The surface covered by the binder consisted mainly of a loop and the helix that followed it, where small and hydrophobic residues lay between positively charged side chains. It belonged to a DUF982 domain-containing protein from Rhizobiaceae.

Target sequence: MPNAKWSEPVEIEFDNAGSRTVRGPFDALIYLHDMWPRRTGAKFVRASNACKGAVEGRVSLETAREDFLAAAAEARLTTH

The starting design was an 89-residue helical minibinder: MEEAERLFNLAFELVKQGKLDEAIKALKESAKKDEEFETYAKLLIFVLEESKKGKTEEEIKEELKRRGLFAEEYWNNLKEAIEVVKAAQ

Here is the predicted structure of the unmutated complex.
Amino acid sequence: MPNAKWSEPVEIEFDNAGSRTVRGPFDALIYLHDMWPRRTGAKFVRASNACKGAVEGRVSLETAREDFLAAAAEARLTTH
Amino acid sequence: MEEAERLFNLAFELVKQGKLDEAIKALKESAKKDEEFETYAKLLIFVLEESKKGKTEEEIKEELKRRGLFAEEYWNNLKEAIEVVKAAQ
Repeated sequence: MPNAKWSEPVEIEFDNAGSRTVRGPFDALIYLHDMWPRRTGAKFVRASNACKGAVEGRVSLETAREDFLAAAAEARLTTH
Repeated sequence: MEEAERLFNLAFELVKQGKLDEAIKALKESAKKDEEFETYAKLLIFVLEESKKGKTEEEIKEELKRRGLFAEEYWNNLKEAIEVVKAAQ
């Protein structure tokens, strides 16, 4: 299911764009590709790959969520 | 931080310092340790090598398209590397 959702969404705060609720890996890909402040890190690569894989059914939702959180930490974005 | 990730991140710092051969080496080692970095590392190595030859951003983009290797999601990061190389020369 390309729009499968995490049971626990991620609340993420962007420095100049306010808070967003990220409900699953498809949402995460939109933010990673359109709003991410630092696209030069290894965790960004892993999150992009994991979320794409989760949308395609190749990667677990759990792995994609963990990798997304790590990319947010790398980019110094606050998550809840 | 796992070693493949450390090497990948190190490569970007080396590009900022103009140490392109060292950056390429770090990218190759990163890809050997974790295949998840292989695609991006190969693309970045190509861009760095072409930039060393004096190729323009547009020439590099068109060659990637000709080879079927162009990916929009990576292009902004690849462009940044080209600009850093130009600034270091």

All structures and binding outcomes described here came from computation, and none was measured. Each trial changed the binder and was compared with the parent sequence, meaning the best design up to that point.

## Trial 1: Phe37

The change p.Phe37Glu was predicted to impair binding severely. In the parent sequence, Phe37 of the binder's third helix lay against target Ala42, Val45 and Arg46, whereas the variant could not be placed reliably on the target. Although glutamate can pair with arginine, replacing a ring with a charge over this largely nonpolar patch was probably too costly.

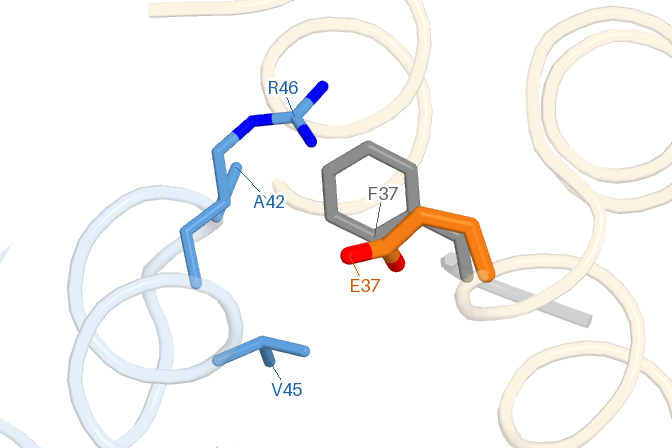
The change p.Phe37Glu on the parent pose, with the old side chain in gray, the new in orange, and target Ala42, Val45 and Arg46 in blue. Dashes in these pictures mark polar contacts in a single prediction; a bond that most other predictions lack is treated as absent in the text.

## Trial 2: Ser30

With p.Ser30Ile, the design was expected to be a much weaker binder. Ser30, in the binder's second helix, had no stable contact with the target, yet no dependable complex emerged for the variant. The contacts did not explain this, though a branched side chain may have disturbed the binder's own packing.

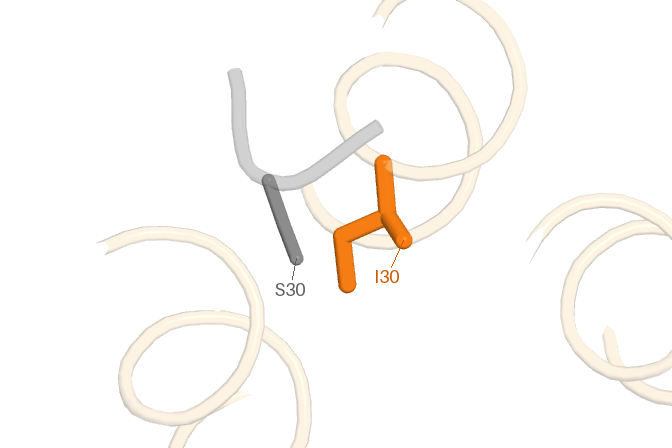
The change p.Ser30Ile, with no target residue near enough to draw.

## Trial 3: Asp34

The change p.Asp34Leu was computed to be highly unfavorable. Asp34 had formed a salt bridge from a binder loop to target Arg46, and with leucine the binding mode became uncertain. Leucine cannot offset a positive charge, which suggested that the acidic group mattered here.

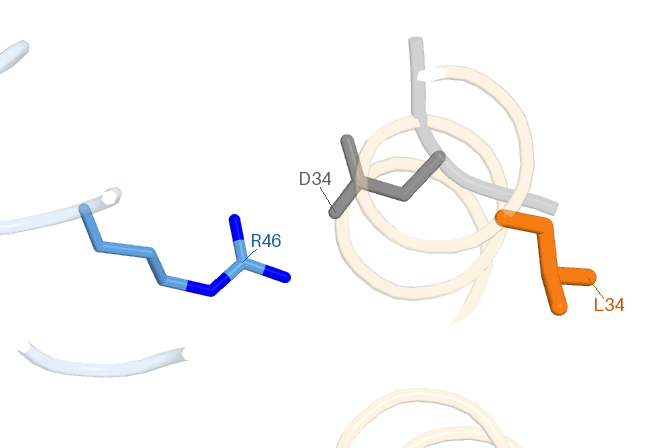
The change p.Asp34Leu on the parent pose, beside target Arg46.

## Trial 4: Glu2 and Glu36

The pair p.Glu2Tyr/p.Glu36Tyr was expected to reduce affinity sharply. These binder glutamates had made salt bridges to target Arg46, and Glu36 had also hydrogen-bonded to target Asn49. The variant had no convincing bound arrangement. Lost charge pairing was a plausible cause, but neither change was tested alone.

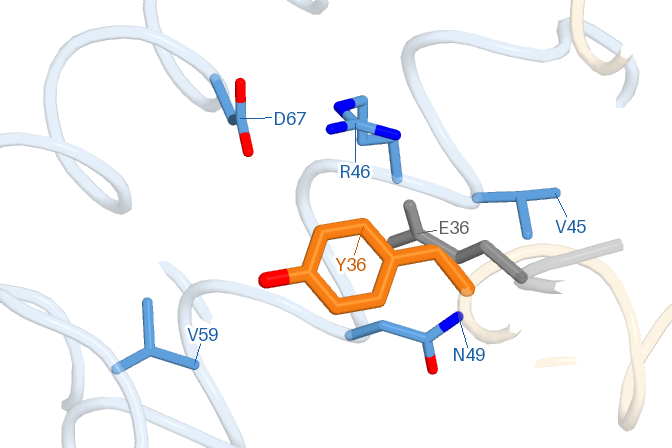
The change p.Glu36Tyr, with target Val45, Arg46, Asn49, Val59 and Asp67.

## Trial 5: Glu73

The change p.Glu73Tyr was predicted to leave binding about the same. Glu73, in the binder's fifth helix, only grazed target His33 and Lys52, while tyrosine settled against His33. The ring contact brought no evident net benefit, and the starting design remained the parent sequence.

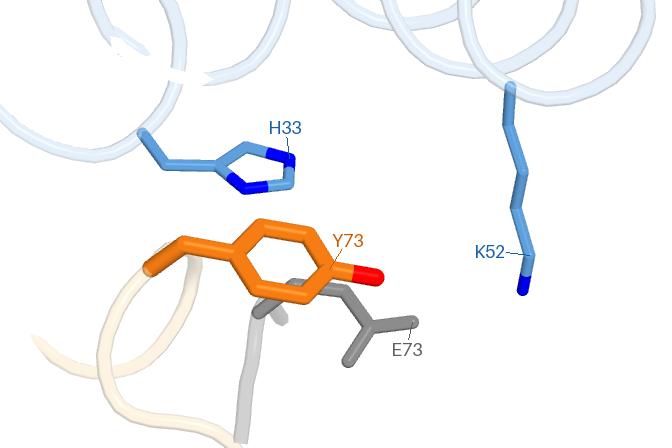
The change p.Glu73Tyr, near target His33 and Lys52.

## Trial 6: Glu5 and Glu36

Together, p.Glu5Lys/p.Glu36Gln were predicted to impair binding greatly. Glu5, in the binder's first helix, had rested against target Ala42 and formed salt bridges with Lys43 and Arg46, while binder Glu36 also paired with Arg46. No reliable complex was obtained. Reversing one charge and removing another probably spoiled the match to this basic surface, although their shares could not be separated.

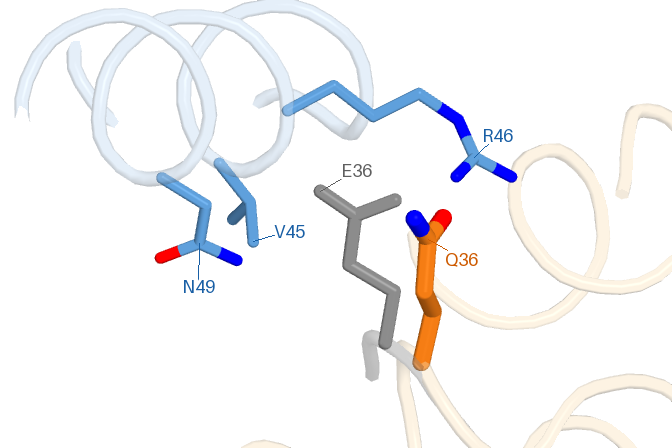
The change p.Glu36Gln on the parent pose, with target Val45, Arg46 and Asn49.

## Trial 7: Phe8

The change p.Phe8Tyr was expected to enhance affinity greatly, and it entered the parent sequence. In the binder's first helix, tyrosine covered target Gly41, Ala42 and Val45, just as phenylalanine had.

The differences lay elsewhere. Binder Tyr40 gained contact with target Phe44, and binder Glu80 hydrogen-bonded to the backbone of target Arg39. The hydrogen bond between binder Glu36 and target Asn49 gave way to a backbone one, and binder Asn77 stopped leaning on Arg39. The gain may have reflected this resettling, since no bond from the new hydroxyl accounted for it.

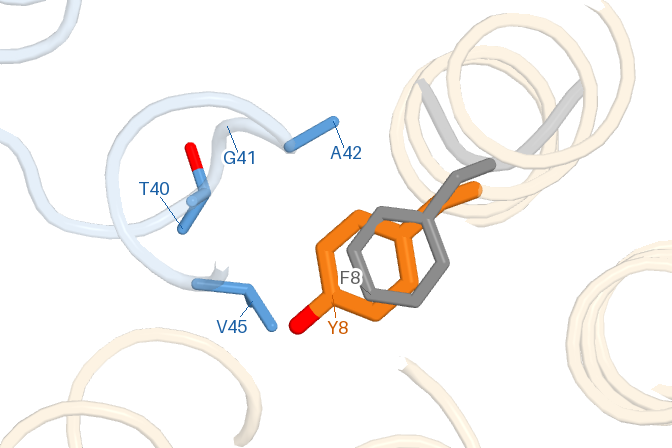
The change p.Phe8Tyr, with target Thr40, Gly41, Ala42 and Val45.

## Trial 8: Asp34 and Glu36

The variant p.Asp34Ser/p.Glu36Lys was expected to be a far weaker binder. The original acids had paired with target Arg46, and without them the binder's position was unresolved. Serine offered no charge and lysine probably repelled the arginine, so either or both could have been responsible.

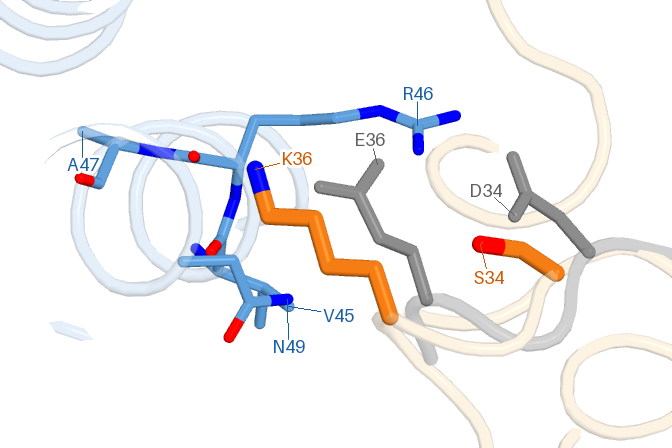
The changes p.Asp34Ser/p.Glu36Lys on the parent pose, with target Val45, Arg46, Ala47 and Asn49.

## Trial 9: Glu5

The change p.Glu5Asp was computed to be strongly unfavorable. Aspartate kept the salt bridges to target Lys43 and Arg46 and still touched Ala42, but lost the close packing against Lys43. This small difference only partly explained so large an effect, but it suggested that glutamate's reach mattered along with its charge.

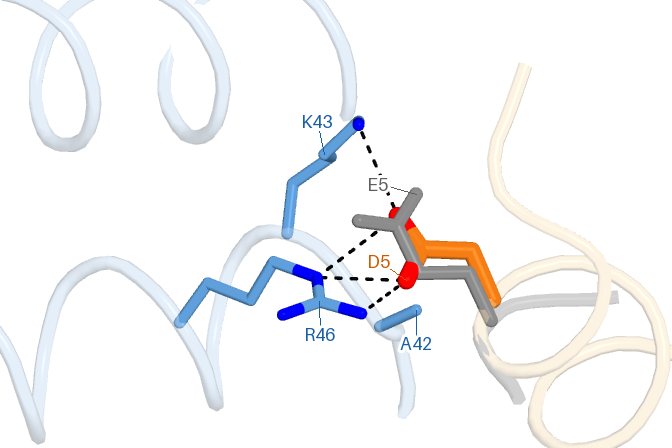
The change p.Glu5Asp, with target Ala42, Lys43 and Arg46.

## Trial 10: Asp34 and Asn77

The combination p.Asp34Trp/p.Asn77Lys was expected to reduce affinity greatly. Binder Asp34 had paired with target Arg46, and binder Asn77 had hydrogen-bonded to the backbone of target Arg39. The variant gave no trustworthy bound model. Losing an acid beside one arginine and adding a positive charge beside another were both plausible causes.

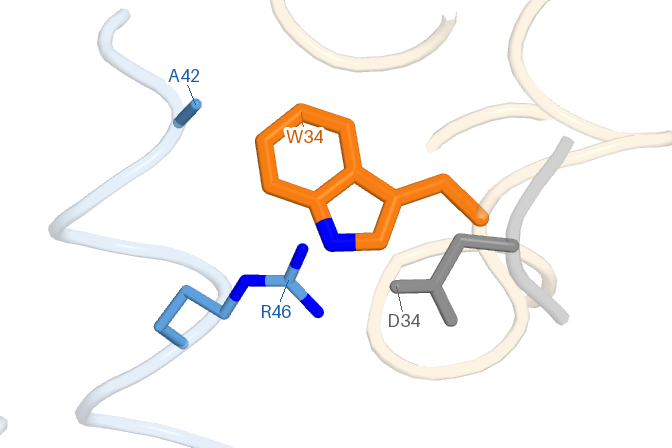
The change p.Asp34Trp on the parent pose, with target Ala42 and Arg46.

## Trial 11: Asn77

The change p.Asn77Ala was predicted to improve binding substantially and was carried forward. At this fifth-helix position, alanine traded the hydrogen bond to the backbone of target Arg39 for packing against that residue. Binder Glu80 gained a salt bridge to Arg39 while losing contact with target Thr40. A nonpolar neighbor may have helped the arginine settle where it could meet the glutamate.

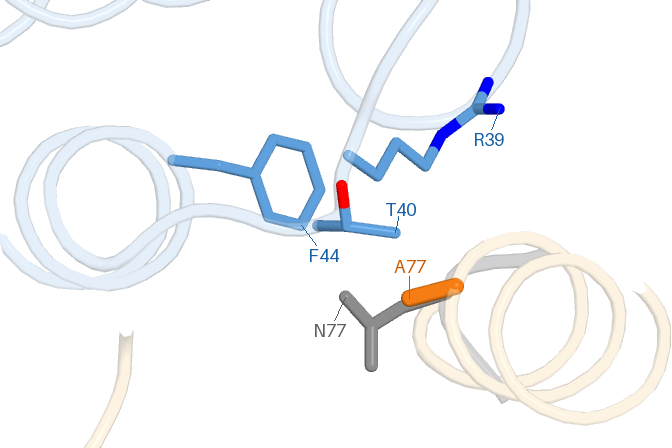
The change p.Asn77Ala, with target Arg39, Thr40 and Phe44.

## Trial 12: Phe12

The change p.Phe12Tyr was computed to be roughly neutral and was not kept. Either ring, projecting from the binder's first helix, rested on target Thr40, so the hydroxyl appeared to add little.

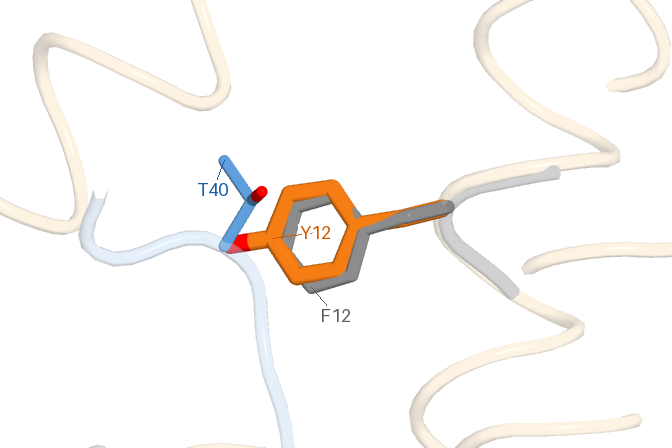
The change p.Phe12Tyr, beside target Thr40.

## Trial 13: Asn76

With p.Asn76Ile, the design was expected to be a much weaker binder. Asn76, in the binder's fifth helix, had hydrogen-bonded to the backbone of target His33 and lain against Arg39. The variant could not be positioned with confidence, possibly because an isoleucine side chain cannot make that bond.

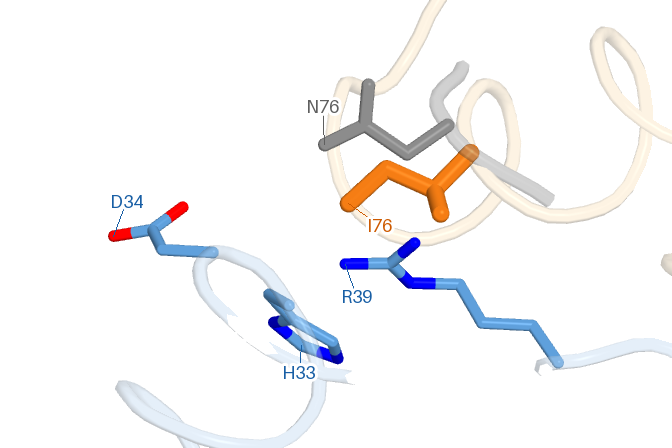
The change p.Asn76Ile on the parent pose, with target His33, Asp34 and Arg39.

## Trial 14: Asn76

The change p.Asn76Trp was predicted to impair binding severely. Tryptophan lay against target His33, but lost the backbone hydrogen bond and the contact with Arg39. Binder Glu80 regained contact with target Thr40, while binder Glu2, Glu36 and Tyr40 lost interactions with target Arg46, Asn49 and Phe44, respectively. Together with the isoleucine result, this pointed to a need for a compact polar side chain.

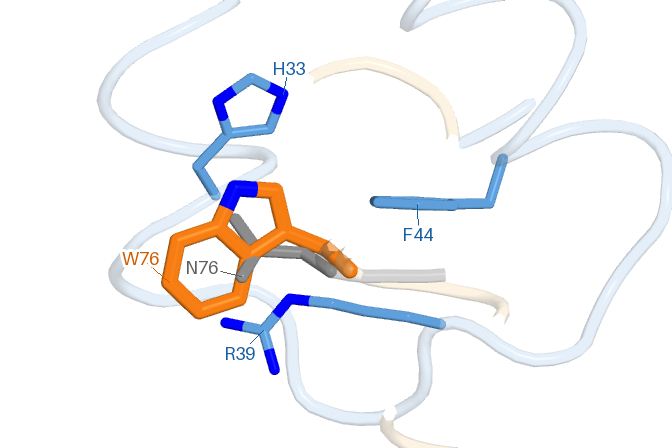
The change p.Asn76Trp, with the parent binder overlaid on the new pose near target His33, Arg39 and Phe44.

## Trial 15: Leu44 and Val84

The pair p.Leu44Asn/p.Val84Leu was expected to enhance affinity, and both changes joined the parent sequence. Binder position 44, in the third helix, had no persistent target contact before or after. In the fifth helix, Leu84 just brushed target Thr40, where valine had made no lasting contact. These contacts did little to explain the gain, and neither change could be credited alone.

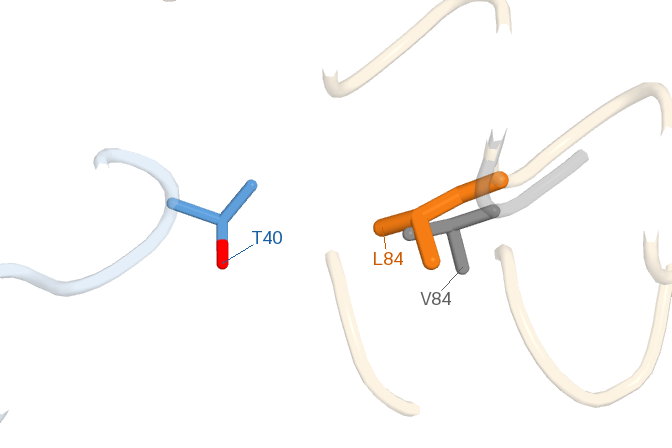
The change p.Val84Leu, near target Thr40.

## Trial 16: Tyr8 and Phe37

The combination p.Tyr8Ile/p.Phe37Leu was computed to be unfavorable. Binder Leu37 still met target Ala42, Val45 and Arg46, but binder Ile8 touched only Gly41 and Ala42, no longer reaching Val45. Binder Asn9 lost its hydrogen bond to the Ala42 backbone, and binder Glu36 switched its mode of hydrogen bonding to target Asn49. Binder Tyr40 left target Phe44 and bonded to the backbone at Arg39 and Gly41. The aromatic pair probably filled this surface better, though the individual effects were not isolated.

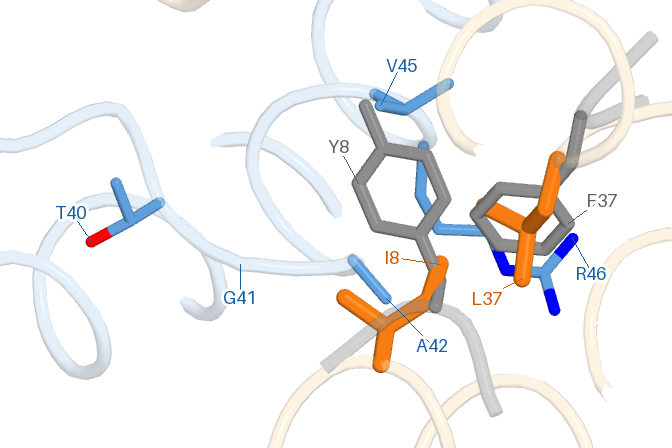
The changes p.Tyr8Ile/p.Phe37Leu, with target Thr40, Gly41, Ala42, Val45 and Arg46.

## Trial 17: Tyr8

The reversion p.Tyr8Phe was expected to leave affinity essentially unchanged, so tyrosine stayed. Phenylalanine covered the same target Gly41, Ala42 and Val45, although binder Glu73 lost its packing against target His33. The large advantage of tyrosine in trial 7 therefore seemed to depend on the surrounding sequence, which had since changed.

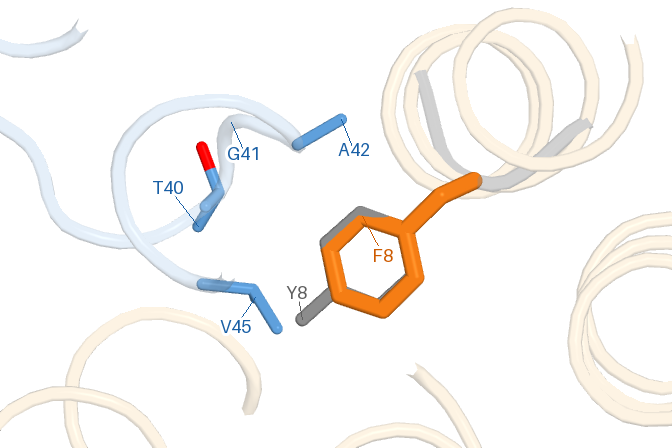
The change p.Tyr8Phe, with target Thr40, Gly41, Ala42 and Val45.

## Trial 18: Ala77

The change p.Ala77Met was predicted to have little effect on binding and was not adopted. Methionine kept the contact with target Arg39 and also reached Phe44, while binder Glu36 gained a hydrogen bond to target Asn49. Binder Tyr40, however, lost its own contact with Phe44, so one side chain may simply have replaced another there.

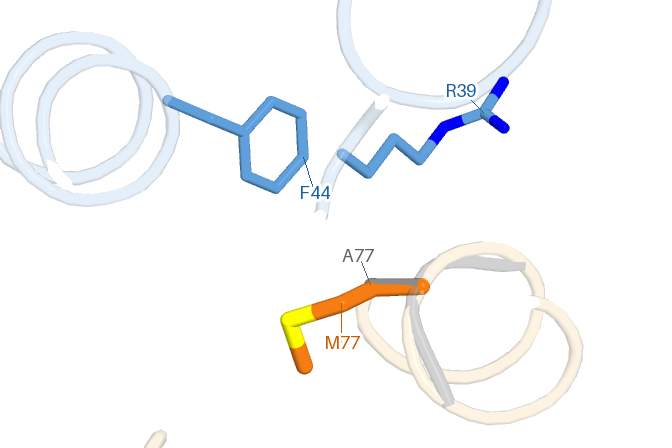
The change p.Ala77Met, with target Arg39 and Phe44.

## The resulting design

The best design carried p.Phe8Tyr/p.Leu44Asn/p.Asn77Ala/p.Val84Leu. Its interface was modelled with confidence, and it was expected to be a far stronger binder than the starting design.

Final sequence: MEEAERLYNLAFELVKQGKLDEAIKALKESAKKDEEFETYAKLNIFVLEESKKGKTEEEIKEELKRRGLFAEEYWNALKEAIELVKAAQ

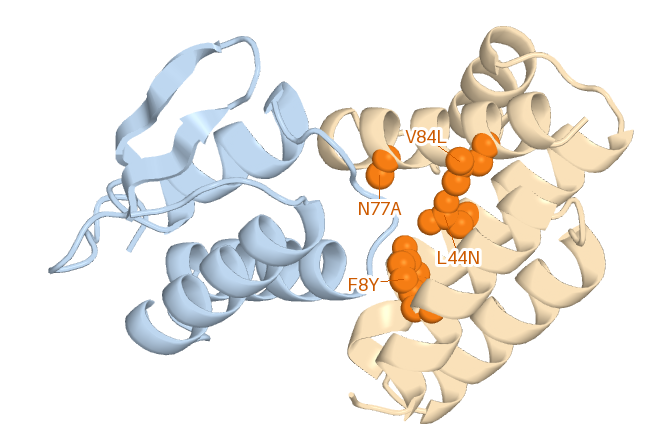
The whole final complex, with the target in pale blue, the binder in pale orange and side chains that differ from the start as orange spheres.

The predictions favored acidic side chains around target Arg46, supplied by binder Glu2, Glu5, Asp34 and Glu36. Every variant that removed any of these charges fared much worse, although only the loss at Asp34 was tested alone. Position 5, which also engaged target Lys43, favored the length of glutamate over aspartate.

Over target Gly41, Ala42 and Val45, the predictions favored aromatic rings at binder positions 8 and 37, accompanied by binder Tyr40 against target Phe44 and Val45. Phenylalanine and tyrosine served about equally at position 12 and, in the final sequence, at position 8. Near target His33 and Arg39, the preferred binder residues were a hydrogen-bonding Asn76 and a nonpolar alanine or methionine at 77, with Glu80 pairing with the arginine. Binder Asn44 and Leu84 were supported only as a pair.

The changes to avoid, on these predictions, were a negative charge at binder position 37, lysine in place of the acids facing target Arg46, bulky hydrophobic residues at binder position 76, and isoleucine at position 30, even though that position made no stable contact with the target.